# A minibinder against a Bacillales transcriptional regulator

The starting design is a 77-residue minibinder that rests its second and third helices against a transcriptional regulator from Bacillales.

Target: MDIRQLQYFVEVVKHKNFTKAAQSLHVSQPSISKMIKALEEELEVVLLDRTERKMDLTDAGEMVYSYATKVLQLMEGMASSIAELRNVERGRVKLGMMPTVGSFLLPNVIALFKKQYPGIDIEMKEYSAKLLEIQMEQGSIDVALTVLPMDQEKFEAVPLLAEDLVAIVHREHWLAGVDEVSLEQLKDEAFILFTEEYAMHDVVRHACKLSGFEPNVAYMSSLWDFVGEMVATQLGISLIPRSIVRRLNNGQLHTVNISYPVIDWQYALIYRKEGYLSHATKAFISFVEKMYSHNQME

Starting binder: RSFLEEYFEIEDPDFRRFVRENEARLRRHYDYIASEPNPPFTGGEDGLPSPRERNYLMNAAYRVARILFRRELARRQ

Predicted complex (target, then binder):
């Protein structure tokens, strides 16, 4: 069993496709297939279930994938440590994000980080909140941008921006010109929410439940600009992060503060508590921590 | 002293006064945050939050206090 066998296996699992893995590794597909078959023969176990044109990990395959990713991470860590001795900043940061969270925050962070660390590559992948945790545990990503809370037993968090959810209404709504309103006072409104796979959906429903009502959800969307347009056409109201209202820049919308409950919306960068973090990943975490330390404490 | 001051050092005298004057309101928000669905709180064997869970709750309550304080300052302008 050698490092190339582990690299090929990990790459096939990541792509779920032998041809794409071969392209990524700059080798032939027959070479990858042969190498993985040799690994399976050496371990005397089937790692990949190739039935019905699907490629699933067996139980042994999941175990080997977990250990192989750790071994490859240690190899990368050794190379990074040697580069650090020569005062050379290089490496790769595997960054996960939720699409709705990262779109306004990360471009500036990445631009400034690349300016200071031009030799460090940032690989970005988008996942749902649930998949982010899985990918973090499997080592497919090293850091993730998400919204708190998260599993404090498994992950550390670097708080970034914190804000609140606000109500948005059409400017001719009875709340237009009102500074603040309790959530309970909105109980009879038609709500426009994010779809159920987003944390915002559950956060809003929970706040309504604690305020004594279930919201009348008239529409759902996974796009905040579309949510804003639906409010602008008087199809209902919504609760969205304050910063998103500003980015929508829609003159038909009016913002109303929620007096109770104040719905905290805390962006954070998370990483594994246990296991290896590369020099490049630590540099990224430290950079982000320094960048946002002022906002957190004020 | 407020419950937030028992956990945090608050150096800004205006914010410190705000927190003291709004203790009941801030405790309501603390209780709300503690009741959120699917928190990463499993509780100890006695059902009380662990030190890490308490730290999370206190920091969230602190952020709410900051939000409310900023709203108060904006109204005075």
């Amino acid at each position: 069993m050698d490092i190339r066998q582990l690299q090929y296996f990990v790459e096939v699992v990541k792509h779920k496709n032998f041809t794409k893995a071969a392209q990524s590794l700059h080798v032939s597909q027959p070479s990858i297939s042969k190498m993985i078959k040799a690994l399976e023969e050496e371990l005397e176990v089937v790692l990949l279930d190739r039935t019905e044109r699907k490629m699933d990990l067996t139980d042994a395959g999941e175990m080997v994938y977990s250990y192989a990713t750790k071994v490859l991470q240690l190899m990368e860590g050794m190379a990074s440590s040697i580069a650090e001795l020569r005062n050379v900043e290089r490496g790769r940061v595997k960054l996960g994000m939720m699409p709705t969270v990262g779109s306004f925050l990360l471009p500036n962070v990445i631009a400034l980080f690349k300016k200071q660390y031009p030799g460090i590559d940032i690989e970005m992948k988008e996942y749902s909140a649930k998949l982010l945790e899985i990918q973090m545990e499997q080592g497919s990503i090293d850091v993730a941008l998400t919204v708190l809370p998260m599993d404090q037993e498994k992950f550390e968090a670097v708080p970034l921006l914190a804000e609140d959810l606000v109500a948005i209404v059409h400017r001719e709504h009875w709340l237009a010109g009102v500074d603040e309103v309790s959530l309970e006072q909105l109980k009879d409104e038609a709500f426009i929410l994010f779809t159920e796979e987003y944390a915002m959906h559950d956060v809003v429903r929970h706040a309504c439940k604690l305020s004594g009502f279930e919201p009348n959800v008239a529409y759902m969307s996974s796009l905040w600009d579309f949510v804003g347009e639906m409010v602008a056409t008087q199809l209902g109201i919504s609760l969205i992060p304050r910063s998103i209202v500003r980015r929508l820049n829609n003159g038909q919308l009016h913002t109303v503060n929620i007096s109770y409950p104040v719905i905290d919306w805390q962006y954070a960068l998370i990483y594994r508590k246990e296991g290896y973090l590369s020099h490049a990943t630590k540099a990224f975490i430290s950079f982000v921590e320094k960048m946002y330390s002022h906002n957190q404490m004020e | 002293r407020s419950f937030l001051e028992e956990y945090f050092e608050i150096e800004d005298p205006d914010f410190r006064r705000f927190v003291r004057e709004n203790e009941a309101r801030l405790r309501r928000h603390y209780d709300y945050i503690a009741s959120e669905p699917n928190p990463p709180f499993t509780g100890g064997e006695d059902g009380l939050p662990s030190p890490r869970e308490r730290n999370y709750l206190m920091n969230a309550a602190y952020r709410v206090a900051r939000i409310l304080f900023r709203r108060e300052l904006a109204r005075r302008q």

Binder helix 2 runs along the target's Tyr260–Val262 loop and the helix bearing His206, Ala207 and Leu210. Helix 3 covers Val262 and offers arginines to target Glu153, Asp164 and Asp264. Residues numbered above 77 always belong to the target, and every swap is in the binder.

All structures and effects on binding described here are computed, with none measured in the laboratory. Each mutant is built on and compared with the reference, the best design up to that point.

## The ends of the binding helices

Arg52Glu ranks far lower than the starting design. Arg52 forms a salt bridge with target Glu153, although it also lies near the positive Lys273. With glutamate there, the binder cannot be placed reliably, which suggests that facing Glu153 with a like charge costs more than any attraction to Lys273 repays.

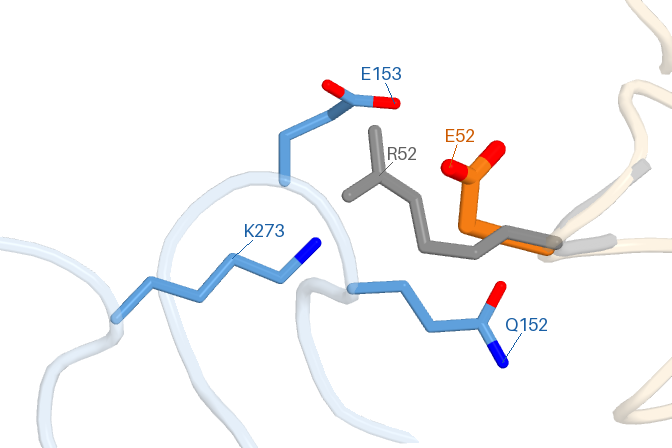
Arg52Glu, overlaid on the earlier pose near target Gln152, Glu153 and Lys273, with the old side chain gray, the new one orange and target residues blue. The close-ups each come from a single predicted structure, whose polar contacts are dashed; only those that persist from model to model count as bonds in the text.

Pro37Ala leaves the ranking about level and is not kept. The proline's contact with target His206 disappears, as does that of binder Glu36, while binder Arg25 gains a hydrogen bond to the Ser259 backbone. The proline ring seems dispensable.

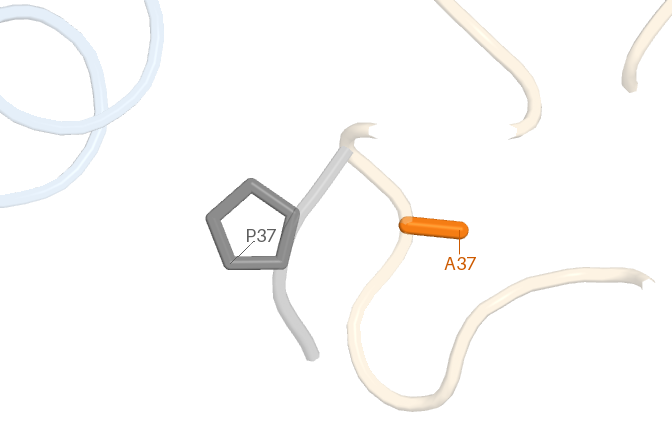
Pro37Ala, with the old binder overlaid on the new pose and no target residue close enough to draw.

Arg71Ser is expected to be a much weaker binder. Arg71 pairs with target Asp164, lies against Asn257 and hydrogen-bonds to the Ile258 backbone, despite the nearby positive Arg242. Serine is short and uncharged, and losing those interactions probably explains why the mutant has no dependable binding position.

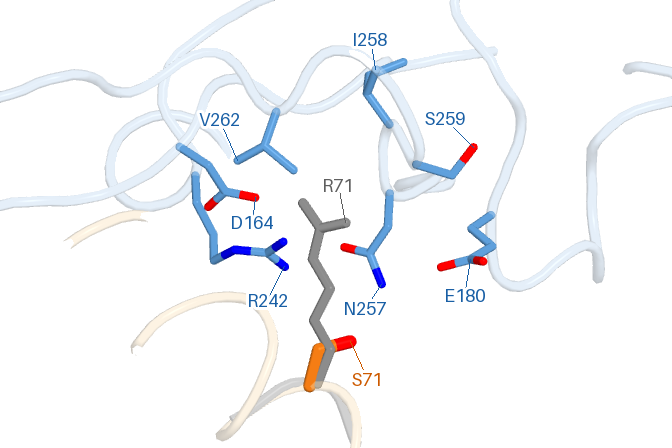
Arg71Ser, overlaid on the earlier pose among target Asp164, Arg242, Asn257 and Ile258.

## The face toward His206 and Pro149

Glu36Arg with Gly43Glu ranks higher and becomes the reference. Arg36 keeps the glutamate's contact with target His206 and adds a salt bridge to Asp264, while loop position 43 makes no lasting contact as either residue. The new charge pair is a plausible cause, but neither swap is tested alone.

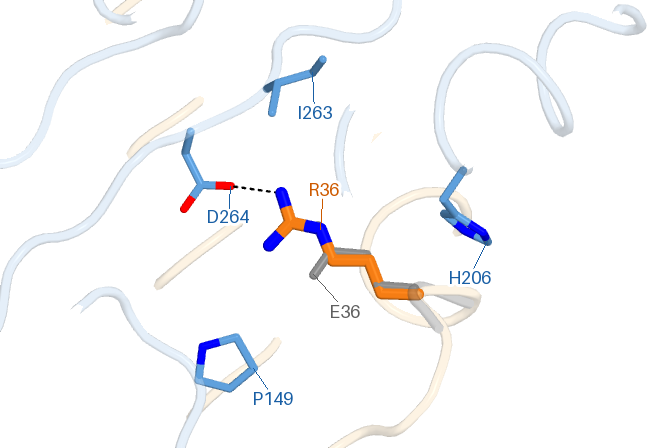
Glu36Arg beside target Pro149, His206, Ile263 and Asp264.

For Pro40Tyr the predicted effect is positive, and the swap is carried forward. Proline meets only target Pro149, whereas tyrosine extends across Pro149, Met150 and Asp151 and hydrogen-bonds to Glu133. The larger ring appears to cover loop surface that proline leaves exposed.

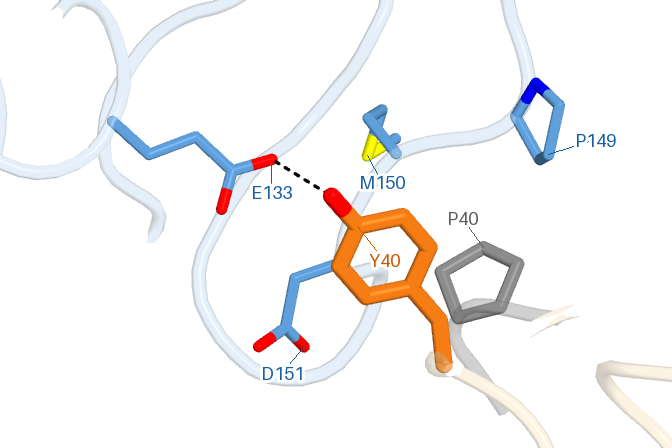
Pro40Tyr with target Glu133, Pro149, Met150 and Asp151.

## Around the Tyr260–Val262 loop

Arg25Gln with His29Phe ranks far lower, and its placement on the target is uncertain. In the reference, Arg25 only grazes Glu180 and Ser259, but His29 nestles against Tyr260, Pro261 and Val262 and hydrogen-bonds to the Val262 backbone. Phenylalanine's side chain cannot make that bond, so it is the likelier cause, though the swaps are not separated.

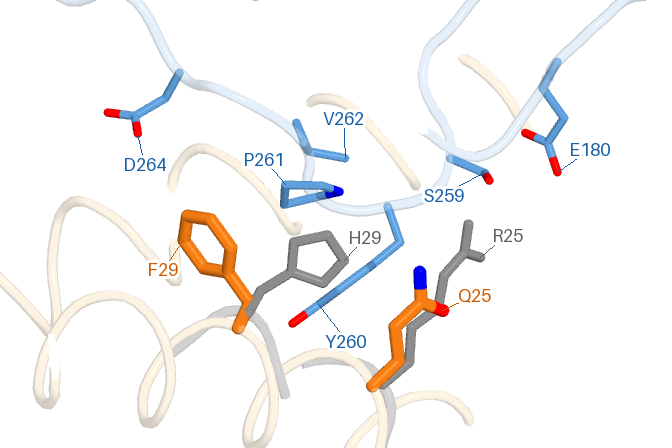
His29Phe and Arg25Gln, overlaid on the earlier pose near target Glu180 and Ser259–Val262.

His29Gln has an essentially neutral predicted effect, so histidine stays. Glutamine gives up Pro261 but retains the Tyr260 and Val262 contacts and the backbone hydrogen bond, and binder Tyr32 now reaches Tyr260. The polar bond may matter more here than the ring.

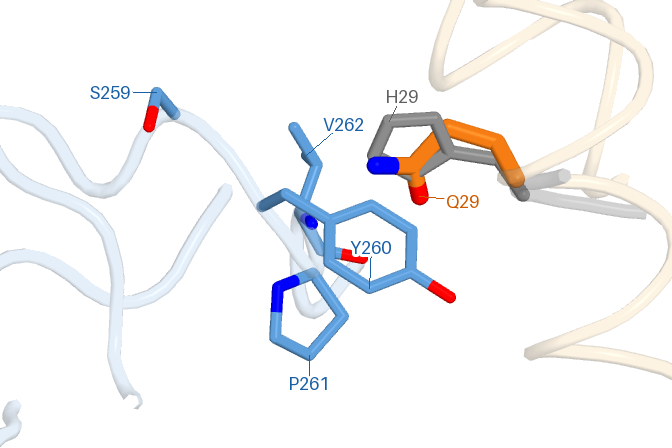
His29Gln against target Ser259, Tyr260, Pro261 and Val262.

Ala60Phe with Arg71Tyr is expected to bind far more weakly, and no trustworthy complex emerges. Tyrosine, like serine earlier, cannot form the salt bridge to target Asp164. Phenylalanine may also crowd Asp264, which Ala60 just brushes, but its share of the loss is unknown.

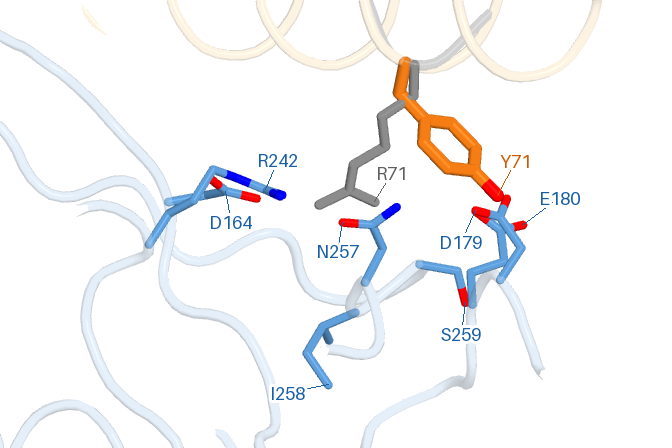
Arg71Tyr, overlaid on the earlier pose near target Asp164, Arg242, Asn257 and Ile258.

## The rim and core of the interface

Asn59Arg ranks lower. Asn59 has no lasting target contact; the arginine skims Met297 at the target's C-terminus, and binder Tyr62 comes to rest on the same residue. These contacts do not explain the decline.

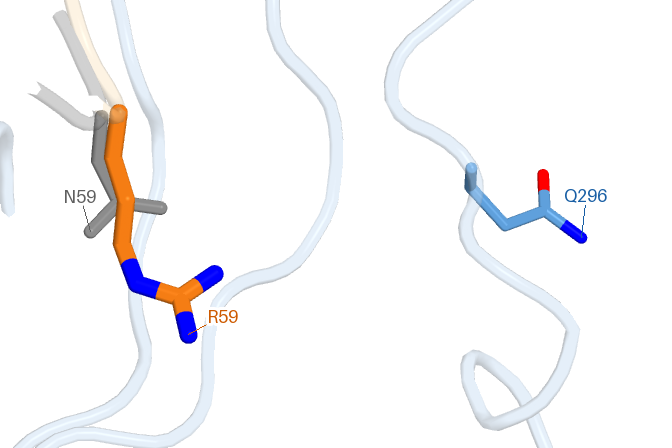
Asn59Arg near target Gln296.

Ala34Arg, Ser35His and Pro37Ala together have a positive predicted effect and form the new reference. His35 keeps the serine's contact with target Leu210 and adds a hydrogen bond to His206. Position 34 stays off the target, and position 37 trades His206 for a light touch on Pro149.

Other binder contacts shift too. Arg36 exchanges its Asp264 salt bridge for a hydrogen bond to that residue's backbone and reaches Val203, Tyr56 gains Leu148, and Tyr40 lets go of Glu133. Since Pro37Ala alone was neutral in the starting design, His35 is a reasonable but unproven source of the gain.

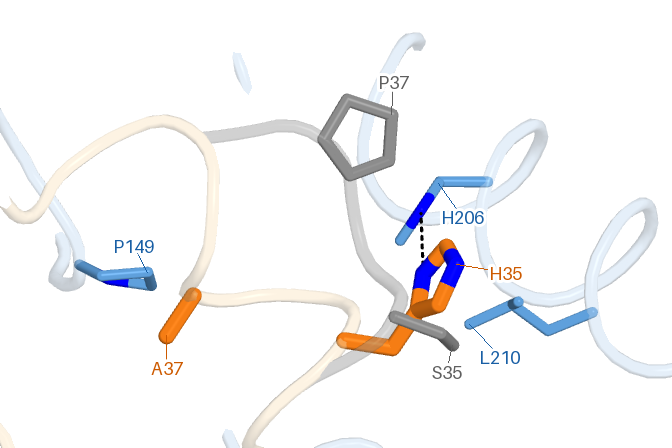
Ser35His and Pro37Ala with target Pro149, His206 and Leu210.

The mutant combining Arg25Lys, Tyr32Arg and Ile67Val ranks far lower and cannot be positioned with confidence. Tyr32 normally sits on a nonpolar patch of target Ala207, Leu210 and Pro261, probably a poor home for a charge. Valine also shortens the side chain that meets Asp164 and Val262, while Arg25 has only marginal contacts to lose. No single swap can be blamed.

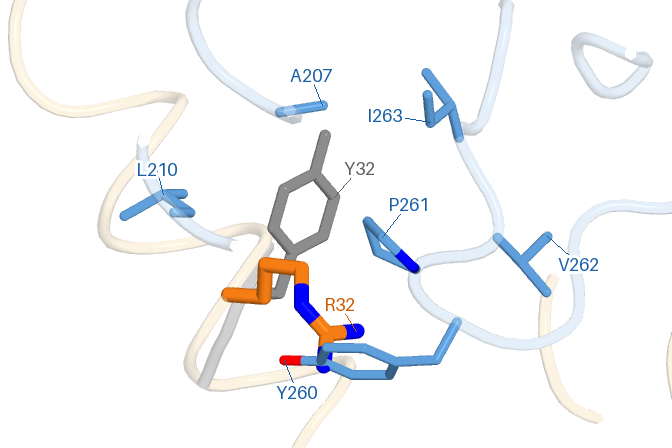
Tyr32Arg, overlaid on the earlier pose beside target Ala207, Leu210 and Pro261.

Val19Leu with Asn59Arg ranks about the same and is set aside. Position 19 stays clear of the target, Arg59 grazes Gln296 and Met297, and binder Phe8 and Tyr62 gain contact with Met297. Asn59Arg ranked lower on an earlier reference, so either Val19Leu or the intervening swaps may offset it. In neither case does reaching the target's tail bring a predicted benefit.

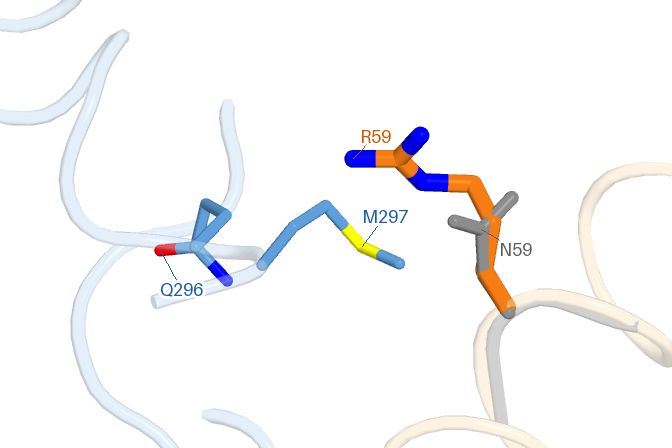
Asn59Arg near target Gln296 and Met297.

For Tyr56Thr, Arg63Gln and Leu68Glu together, the predicted effect is strongly negative, leaving the binding mode unresolved. Threonine removes the ring that lies on target Leu148 and Pro149. Glutamine removes the charge of Arg63, which pairs with Asp264 and also hydrogen-bonds to Gln266. Glutamate puts a charge where leucine covers Val262. Any of these could account for the fall.

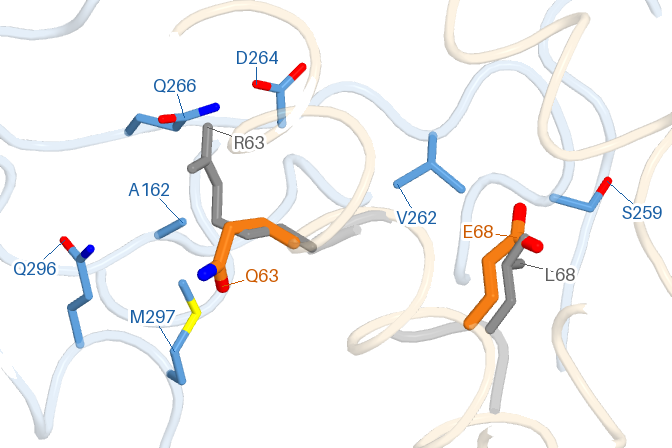
Arg63Gln and Leu68Glu near target Val262, Asp264 and Gln266.

## Helix 2 along Tyr260 and Pro261

Ala24Glu, His29Gln and Thr42Ala make no clear difference to the ranking and are not adopted. Position 24 remains off the target, and position 42 only skims Glu153 before and after. Gln29 again holds the hydrogen bond to the Val262 backbone, this time keeping Pro261 and losing Tyr260, while binder Tyr32 picks up Ile263. This supports the idea that the bond is what position 29 needs.

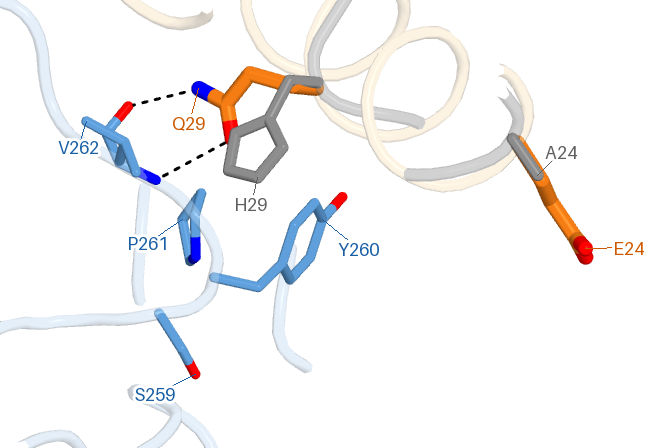
His29Gln and Ala24Glu with target Ser259, Tyr260, Pro261 and Val262.

His29Tyr with Tyr32Lys is expected to be a far weaker binder, with no reliable fit to the target. Tyrosine is probably too long to reproduce histidine's bond to the Val262 backbone, and lysine brings a charge to the Ala207, Leu210 and Pro261 patch. Both echo earlier losses, but their effects cannot be separated.

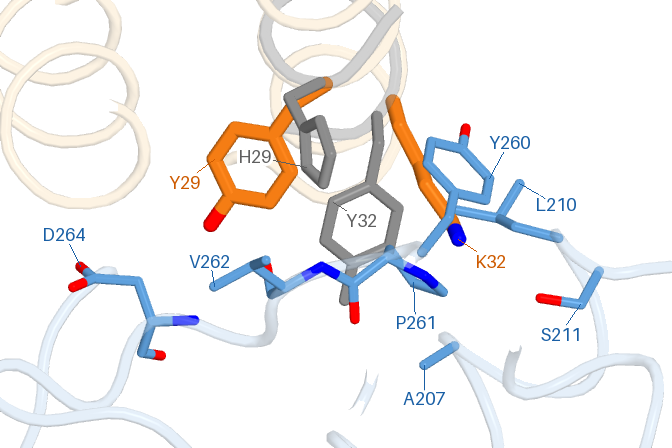
Tyr32Lys and His29Tyr, overlaid on the earlier pose near target Ala207, Leu210 and Tyr260–Val262.

Arg28Gln with Tyr32Trp ranks lower. Gln28 still leans on target Tyr260, and tryptophan adds Tyr260 and Ile263 to the tyrosine's contacts. However, binder His35 loses its hydrogen bond to His206, and Arg36 loses Val203. The bulkier ring may nudge helix 2 away from the target helix, although Arg28Gln could also contribute.

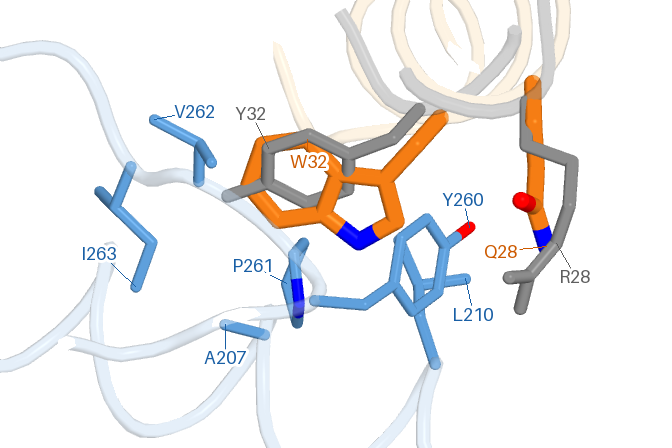
Tyr32Trp and Arg28Gln with target Ala207, Leu210, Tyr260, Pro261 and Ile263.

## What the target favors

The best design carries Ala34Arg, Ser35His, Glu36Arg, Pro37Ala, Pro40Tyr and Gly43Glu. It ranks far higher than the start, and its interface is predicted with confidence.

Final binder: RSFLEEYFEIEDPDFRRFVRENEARLRRHYDYIRHRANPYFTEGEDGLPSPRERNYLMNAAYRVARILFRRELARRQ

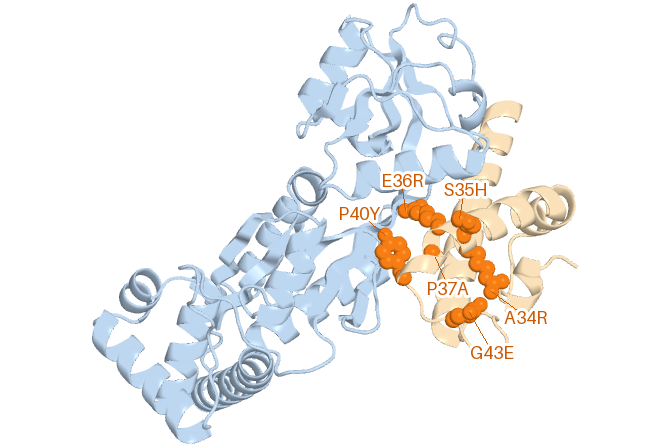
The final complex, with the target pale blue, the binder pale orange and side chains that differ from the start as orange spheres.

The predictions favor positive charge along binder helix 3. Arg71 at target Asp164 and Arg52 have the clearest support from single swaps, although the Arg52 bridge to Glu153 is absent from the final model. Arg63 pairs with Asp264, and Arg75, never swapped, pairs with Asp179 and Glu180. Nonpolar Val64, Ile67 and Leu68 cover Val262, and Tyr56 covers Leu148 and Pro149.

On helix 2, the predictions favor histidine or glutamine at 29 to bond with the Val262 backbone, tyrosine at 32 on the nonpolar patch, and tyrosine at 40 across Pro149–Asp151. His35 and Arg36 appear well suited to the His206 region, though each arrived with other swaps.

The swaps to avoid are an acid at 52 and loss of arginine at 71, while arginine at 59 offers no predicted gain. On the weaker evidence of combined swaps, the predictions also disfavor phenylalanine or tyrosine at 29, a positive charge or tryptophan at 32, and stripping helix 3 of its contacts at 56, 63 and 68.